Target, bacterial peptide deformylase: MGLLEIKKYPNPILREKCSSVKEITEEIKKLIKNMFETMYANDGVGLAAPQVGIKKRVIVVDVGQMPIALVNPKILKKKRKTWSMTEGCLSLPEIAVEVKRPQEVEIEGLDKYGKKVNMKVSGFLSRSLQHEIDHLDGILIIDKVGFLKKRRLIKQLMKITS

Starting binder, a nanobody (VHH): QVQLVESGGGLVQAGGSLRLSCAASGITSSGYSLGWYRQAPGKERELVAGIRSSSGYTYYADSVKGRFTISRDNAKNTVYLQMNSLKPEDTAVYYCAARVFDKGEEVYWGQGTQVTVSS

A model of the two together, with the target as the first chain:
Amino acid sequence: MGLLEIKKYPNPILREKCSSVKEITEEIKKLIKNMFETMYANDGVGLAAPQVGIKKRVIVVDVGQMPIALVNPKILKKKRKTWSMTEGCLSLPEIAVEVKRPQEVEIEGLDKYGKKVNMKVSGFLSRSLQHEIDHLDGILIIDKVGFLKKRRLIKQLMKITS
Amino acid sequence: QVQLVESGGGLVQAGGSLRLSCAASGITSSGYSLGWYRQAPGKERELVAGIRSSSGYTYYADSVKGRFTISRDNAKNTVYLQMNSLKPEDTAVYYCAARVFDKGEEVYWGQGTQVTVSS
């Protein structure tokens, strides 16, 4: 059993600030494994624990050379140069939003074994990691647009997820 | 430039098998997925199976799990969909797709190949 239910907007867990993981237990390792399986089965490139109903600071991403899991991820530095790209979200079905983000960020956190990692990332990997870290703070891509567009997107979402 | 060429579709009786092929070229990114999607008349296009370039991880829609197998020939950059125990509800146009993660996510589609399963 590995597939978790993906929570959809307006589920309140998507707006909560997640708690730090104090210890990488076997339960956390199993969560990471199940999050990857859930992400892949839904044709996703990233997933954050609140999207599967868990209020822990855990994310998974696979956009390239290797799958990445981070526990307690924190953005240390953001380069000034930004770029805009269309983003989707498994918790916001059928929604695509143009989002401006830093091109390069430096991130620290723990891997699935509890080892401290530090990475400087750019491109789509950087964007994907920033997207998933936002989820840990209750920030959604619909928050990245102006008030009127956000209202339209919310209206669209309520029709889809009801 | 990314190009995807499907082959292997056709007419088959229920319980039969088909093997679809998709030759991919022009992918310069280290990060991508290759997969199969299908669209039946009057329905939305849906995921059938995919394979992630990074890990080789394979994934399947519930409706085909245990019956379909996705695989890749690394030397030819070709992806295959072995479809066994076919049912009439598998009838659809099958599309090969590449989700390329370079400057952002870009999705490239093949032209599609018809699979028709008769009773």
């Amino acid at each position: 059993m590995g597939l978790l239910e993906i929570k959809k907007y307006p589920n309140p867990i998507l707006r909560e600030k997640c708690s730090s993981v104090k210890e990488i237990t076997e339960e956390i390792k199993k969560l990471i494994k199940n999050m990857f399986e859930t992400m892949y089965a839904n044709d996703g490139v990233g997933l954050a624990a609140p999207q599967v109903g868990i209020k822990k600071r855990v994310i998974v991403v696979d956009v390239g050379q290797m799958p990445i899991a981070l526990v307690n991820p924190k953005i240390l530095k953001k380069k000034r140069k930004t770029w805009s790209m269309t983003e989707g979200c498994l918790s916001l079905p059928e929604i695509a939003v143009e989002v401006k983000r830093p091109q390069e960020v430096e991130i620290e956190g723990l891997d699935k074994y509890g080892k401290k990692v530090n990475m400087k990332v750019s491109g789509f990997l950087s964007r994907s990691l920033q997207h998933e870290i936002d989820h840990l703070d209750g920030i959604l891509i619909i928050d990245k647009v102006g008030f009127l567009k956000k209202r339209r997107l919310i209206k669209q979402l309520m029709k889809i997820t009801s | 430039q990314v190009q995807l060429v499907e082959s292997g579709g056709g007419l088959v009786q229920a319980g039969g098998s088909l093997r679809l092929s998709c030759a991919a070229s022009g992918i310069t990114s280290s990060g991508y997925s290759l997969g199969w999607y299908r669209q039946a008349p009057g329905k939305e296009r849906e995921l059938v199976a995919g394979i992630r370039s990074s890990s080789g991880y394979t994934y399947y829609a519930d409706s085909v799990k245990g019956r379909f197998t996705i695989s890749r020939d690394n030397a030819k950059n070709t992806v295959y969909l072995q479809m066994n125990s076919l049912k009439p509800e598998d009838t659809a146009v099958y599309y090969c797709a590449a989700r390329v993660f370079d400057k952002g996510e870009e999705v490239y589609w093949g032209q599609g190949t018809q699979v028709t399963v008769s009773s």

Residues are numbered sequentially along each chain, with no antibody numbering scheme. The site ran from target Y40, in a helix, through the loops at D43–V45 and D62–P67 to F124, in another helix. The nanobody's CDR2 lay against target Y40 and D62–P67, while CDR3 reached target V45, V63 and F124. Target D43 took hydrogen bonds from binder Y37, Y59 and R99.

Nothing was measured in a lab: all structures were predicted, and each effect was called from a computed interface score. Each candidate was compared with the parent sequence, meaning the best design up to that point.

## Candidate 1: F101->W + E105->L

In CDR3, F101 packed against target V45, V63 and F124, and E105 also touched F124. The predicted effect of the pair was negative. The model could not place the binder reliably. Tryptophan may have been too large for that hydrophobic patch, but neither mutation could be blamed separately.

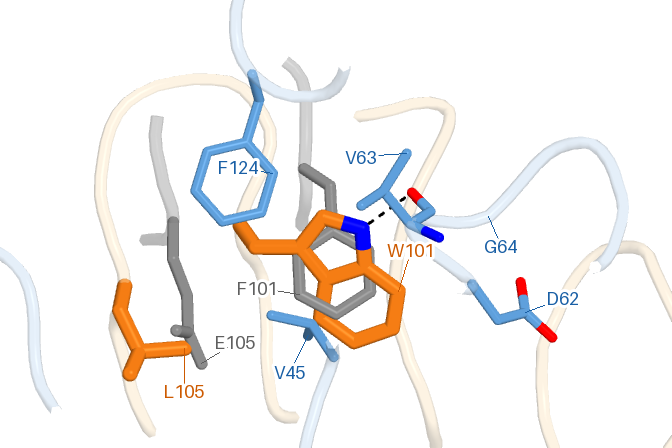
F101->W + E105->L near target V45, V63 and F124, with old side chains gray, new ones orange and target residues blue. Here and below, any dashes link polar atoms that lie close in one sampled model; some don't hold up in repeat predictions, and the text doesn't count them.

## Candidate 2: G104->W

G104, in CDR3, only grazed target M85 and F124. The tryptophan version was inferior by the score and had no dependable binding geometry. The loop may have needed glycine's flexibility, or lacked room for a large ring.

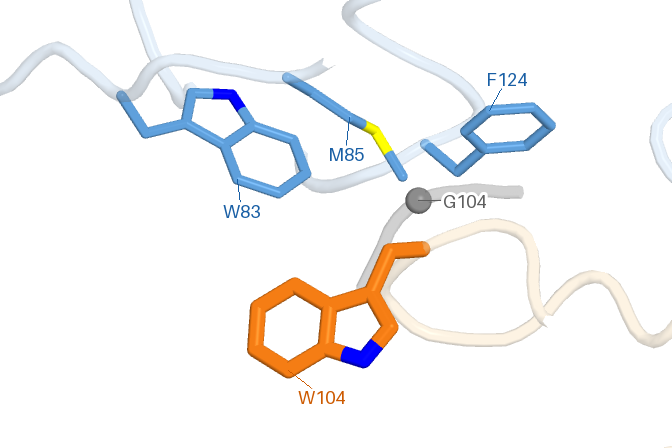
G104->W with target W83, M85 and F124.

## Candidate 3: S55->T

S55, in CDR2, rested on target P67. The predicted effect was neutral, so the parent sequence stayed. Threonine kept that contact, and its extra methyl apparently added little, while binder S54 lost its packing on target M66.

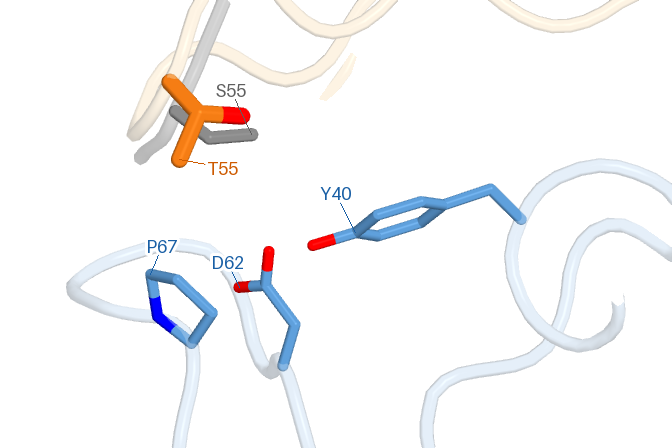
S55->T with target Y40, D62 and P67.

## Candidate 4: R52->Y

R52, in CDR2, packed on target Y40 and D62 and hydrogen-bonded to the backbone of G44 and D62. Tyrosine came out inferior by the score, leaving the complex uncertain. Arginine can donate hydrogen bonds to several carbonyls at once, which a single hydroxyl probably could not match.

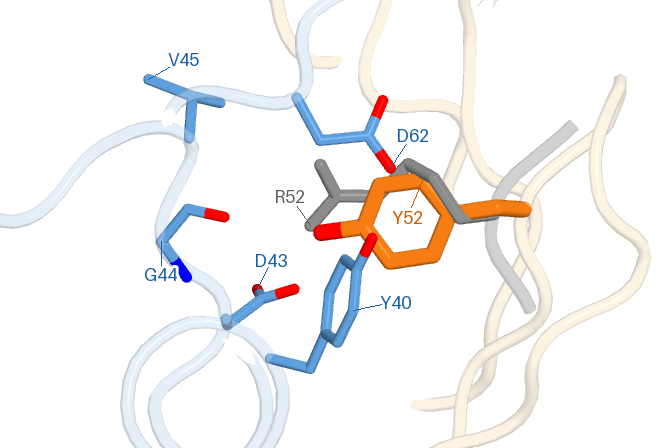
R52->Y laid onto the parent's pose, with target Y40, D43, G44 and D62.

## Candidate 5: E105->P

Here the CDR3 glutamate that touched target F124 was changed alone. The predicted effect was strongly positive, and this became the parent sequence.

P105 packed on target T86, in a strand, while binder D102 took over contact with F124. Target D43 gained a hydrogen bond from binder S33 and a salt bridge from R52, though it lost contacts with framework Y37 and L47. Proline restricts the backbone, so it may have held CDR3 in a shape that seated the whole binder better.

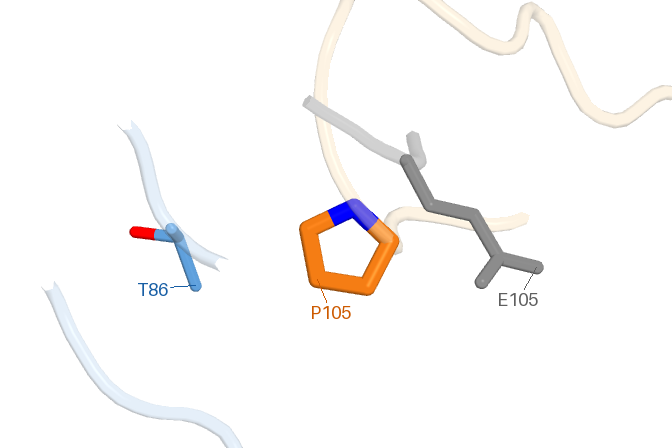
E105->P beside target T86, with the old binder laid onto the new pose.

## Candidate 6: G31->F

G31, in CDR1, sat at the edge of the interface, brushing target V63 and G64. By the score, phenylalanine was inferior. The ring packed on V63, and binder S54 and S55 gained backbone hydrogen bonds to target G64. However, the R52 salt bridge to target D43 and the S54 hydrogen bond to target D62 disappeared, suggesting that the added bulk shifted CDR2.

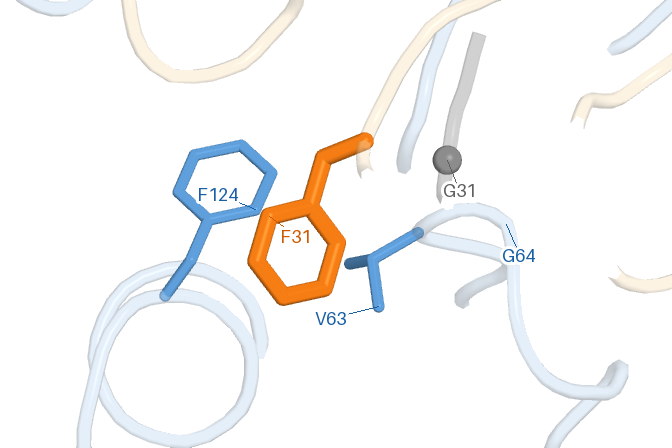
G31->F with target V63, G64 and F124.

## Candidate 7: Y57->I

Y57, in CDR2, lay against target Y40. Isoleucine was superior by the score and was carried forward.

I57 touched both target Y40 and P67, so a compact, branched side chain may have fitted better between the two rings. Framework L47 picked up target A41. Binder S54 traded its hydrogen bond to target D62 for a backbone one to G64, and R99 lost its salt bridge to target D43.

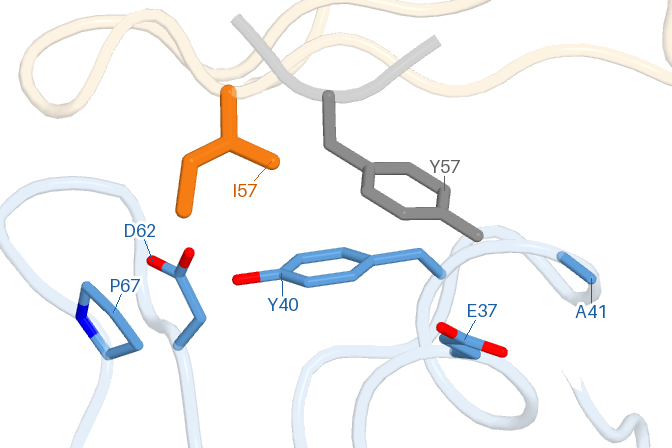
Y57->I with target Y40, A41, D62 and P67.

## Candidate 8: G31->F

With I57 in place, G31 still made only glancing contact with target V63 and G64. The predicted effect was strongly negative. F31 found no lasting partner. Binder R99 regained its salt bridge to target D43 but lost its hydrogen bond to that backbone, and binder D102 and P105 came off target F124 and G88. The mutation seemed to unsettle CDR3 indirectly.

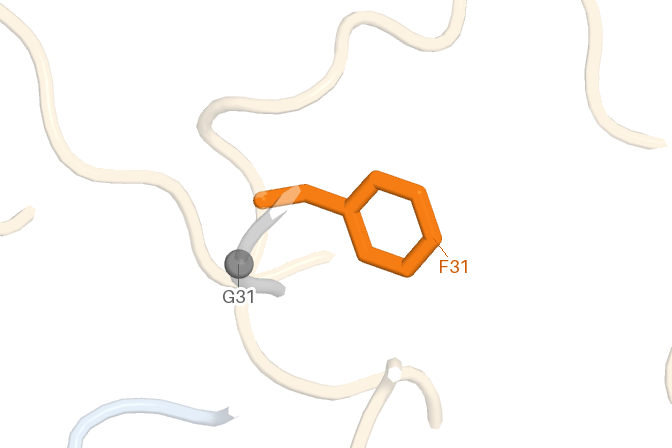
G31->F with the old binder laid onto the new pose and no target residue close enough to draw.

## Candidate 9: P105->R

In the parent sequence, P105 packed on target T86 and G88. Arginine proved inferior by the score. It kept T86 and reached target A96, while at target D43 the binder regained the R99 salt bridge and lost the S33 hydrogen bond. Like the original glutamate, arginine is long and flexible, which fitted the idea that proline helped by constraining the loop.

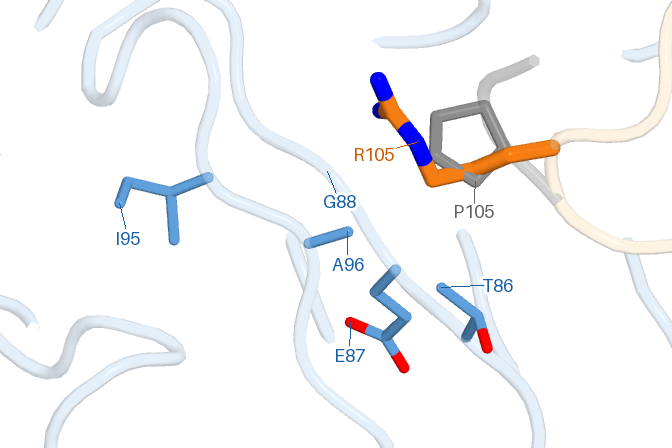
P105->R with target T86, G88 and A96.

## Candidate 10: R52->L

R52 now had a salt bridge to target D43, alongside its packing on Y40 and D62 and its hydrogen bonds to the G44 and D62 backbone. Leucine had a large negative predicted effect, and no trustworthy complex emerged. As with tyrosine, the likely cause was the loss of a charged hydrogen-bond donor in an acidic part of the site.

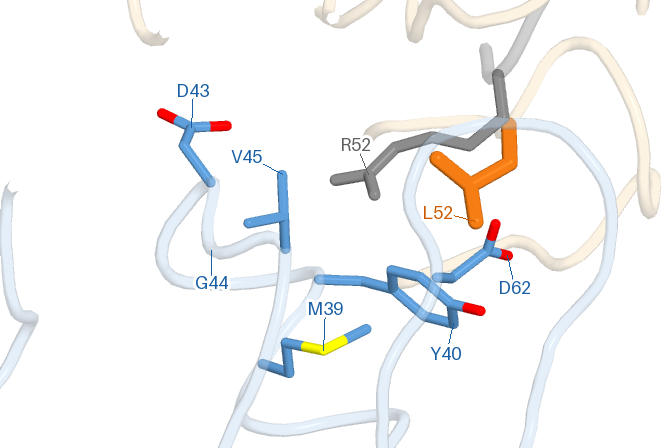
R52->L with target Y40, D43, G44 and D62.

## Candidate 11: I57->H

I57 spanned target Y40 and P67. Histidine was about level by the score, and isoleucine was retained. H57 touched only Y40, so the P67 contact could not fully explain isoleucine's advantage over tyrosine. Being smaller than tyrosine, as both residues are, may have mattered more.

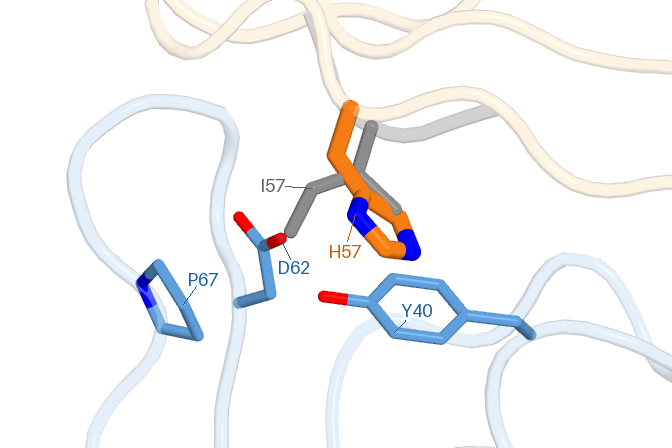
I57->H with target Y40, D62 and P67.

## Candidate 12: F101->R

F101 still occupied the patch formed by target V45, V63 and F124. Arginine was far inferior by the score, and the binder's placement became unreliable. It probably put a charge where only nonpolar side chains were available to meet it, while giving up the ring's packing.

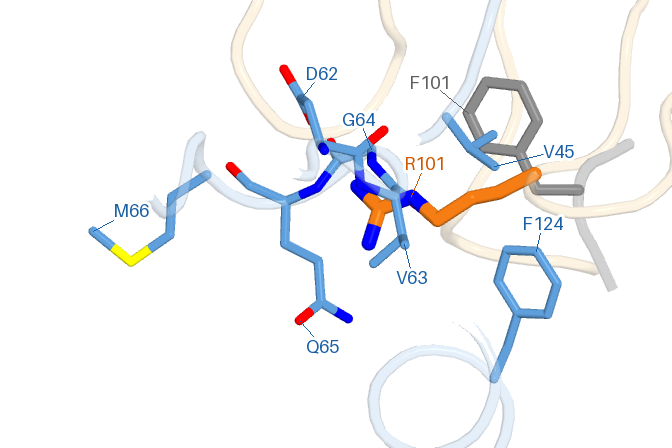
F101->R laid onto the parent's pose, with target V45, V63 and F124.

## Candidate 13: S54->M + S55->N

Both CDR2 serines made backbone hydrogen bonds to target G64. S54 also packed on target Q65, and S55 bonded to its backbone. Together the mutations had a positive predicted effect, giving a new parent sequence.

The G64 bonds persisted, and M54 packed on both G64 and Q65. N55 hydrogen-bonded to target D62 and to the backbone of Q65, and packed on Q65 too. Extra surface and a well-placed amide could each have helped, but neither mutation was tested alone.

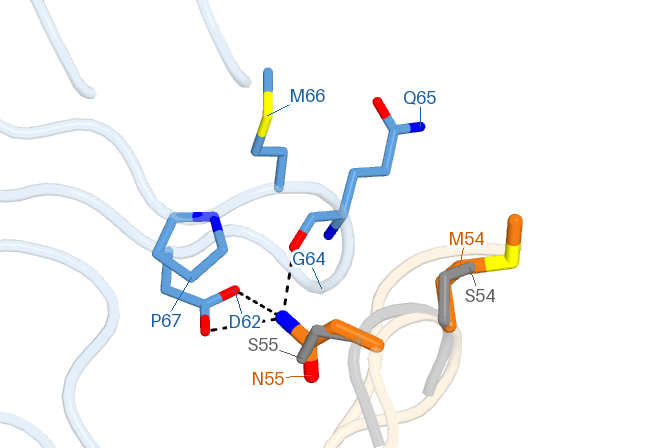
S54->M + S55->N with target D62, G64 and Q65.

## Candidate 14: G31->F

In this parent sequence, G31 just skimmed target V63. The mutant was far inferior by the score. F31 packed on target V63, Q65 and F124, while binder M54 lost its packing on target G64. Those contacts did not explain so large a drop; the CDR1 backbone may have depended on glycine.

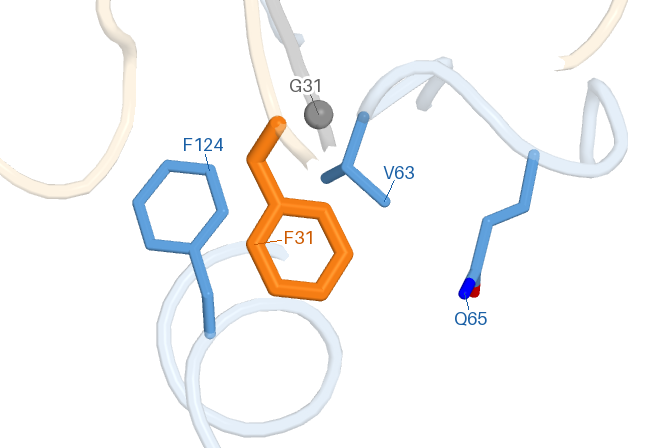
G31->F with target V63, Q65 and F124.

## Candidate 15: N55->L

N55 was hydrogen-bonded to target D62 and the backbone of G64 and Q65. With leucine, the predicted effect was strongly negative. L55 only packed on target M66. Binder M54 lost its backbone bond to target G64, and binder Y37 and Y59 lost their hydrogen bonds to target D43. Leucine is close to asparagine in size, and serine and threonine had been interchangeable earlier, so this position probably needed a polar side chain.

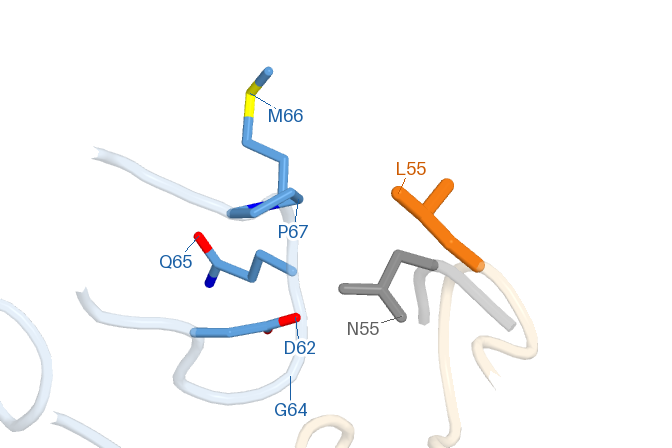
N55->L with target D62, G64, Q65 and M66.

## Candidate 16: F101->I

The F101 ring remained against target V45, V63 and F124. The score put isoleucine far below it. I101 touched the same residues, but binder M54 lost its backbone bond to target G64 and R99 its packing on target D43. Hydrophobicity alone seemed insufficient, and the flat ring's size and shape probably helped position the binder.

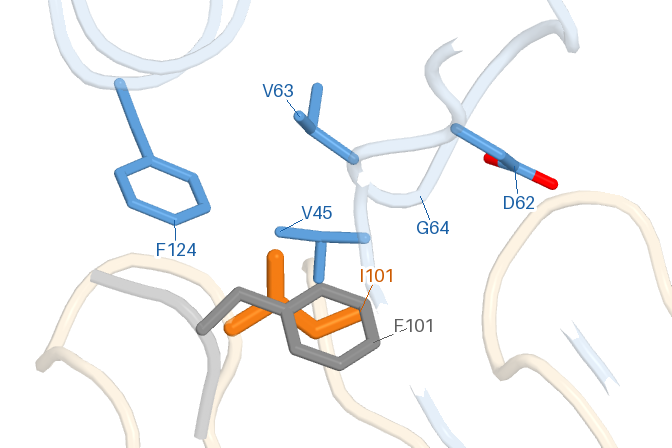
F101->I with target V45, V63 and F124.

## Candidate 17: G31->F + V107->T

G31 lightly touched target V63, and V107, in CDR3, had no consistent target contact. The combined predicted effect was strongly negative. F31 packed on V63 and T107 stayed off the target, which explained little. G31->F alone had already caused a large drop in this parent sequence, so the contribution of V107->T remained unknown.

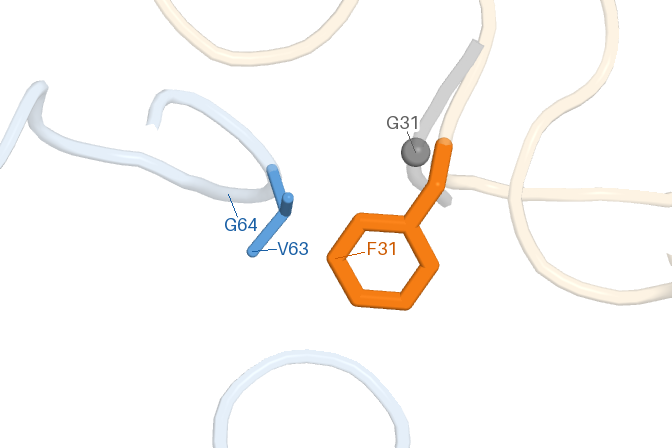
G31->F with target V63 and G64.

## What the predictions favored

The best design was candidate 13, carrying S54->M + S55->N + Y57->I + E105->P. It was far superior to the start by the score, with a confidently modelled interface.

Final sequence: QVQLVESGGGLVQAGGSLRLSCAASGITSSGYSLGWYRQAPGKERELVAGIRSMNGITYYADSVKGRFTISRDNAKNTVYLQMNSLKPEDTAVYYCAARVFDKGPEVYWGQGTQVTVSS

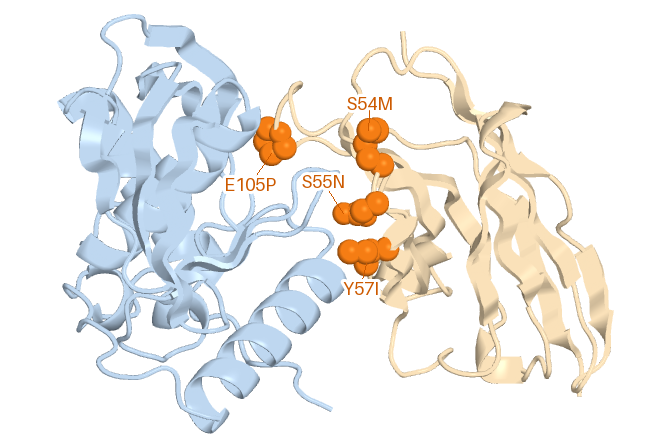
The final complex, with the target pale blue, the binder pale orange and side chains that differ from the start as orange spheres.

The predictions favored a polar network around target D43, with arginine at binder 52 forming a salt bridge and bonding to the target's G44 and D62 backbone. Binder S33, Y37, Y59 and R99 also hydrogen-bonded to D43, though they were never mutated. The target's V45, V63 and F124 patch preferred phenylalanine at binder 101 over isoleucine or arginine.

Along target D62–Q65, the model favored backbone pairing with CDR2, using methionine at binder 54 together with a polar asparagine at 55. Against target Y40, a medium-sized residue such as isoleucine or histidine suited binder 57. Proline at binder 105, lying on target T86–G88, gave the largest single predicted gain.

The changes to avoid, on these predictions, were replacing binder R52 or F101, putting leucine at 55 or a long charged side chain at 105, and swapping the glycines at 31 and 104 for bulky aromatics, even where a ring added contacts.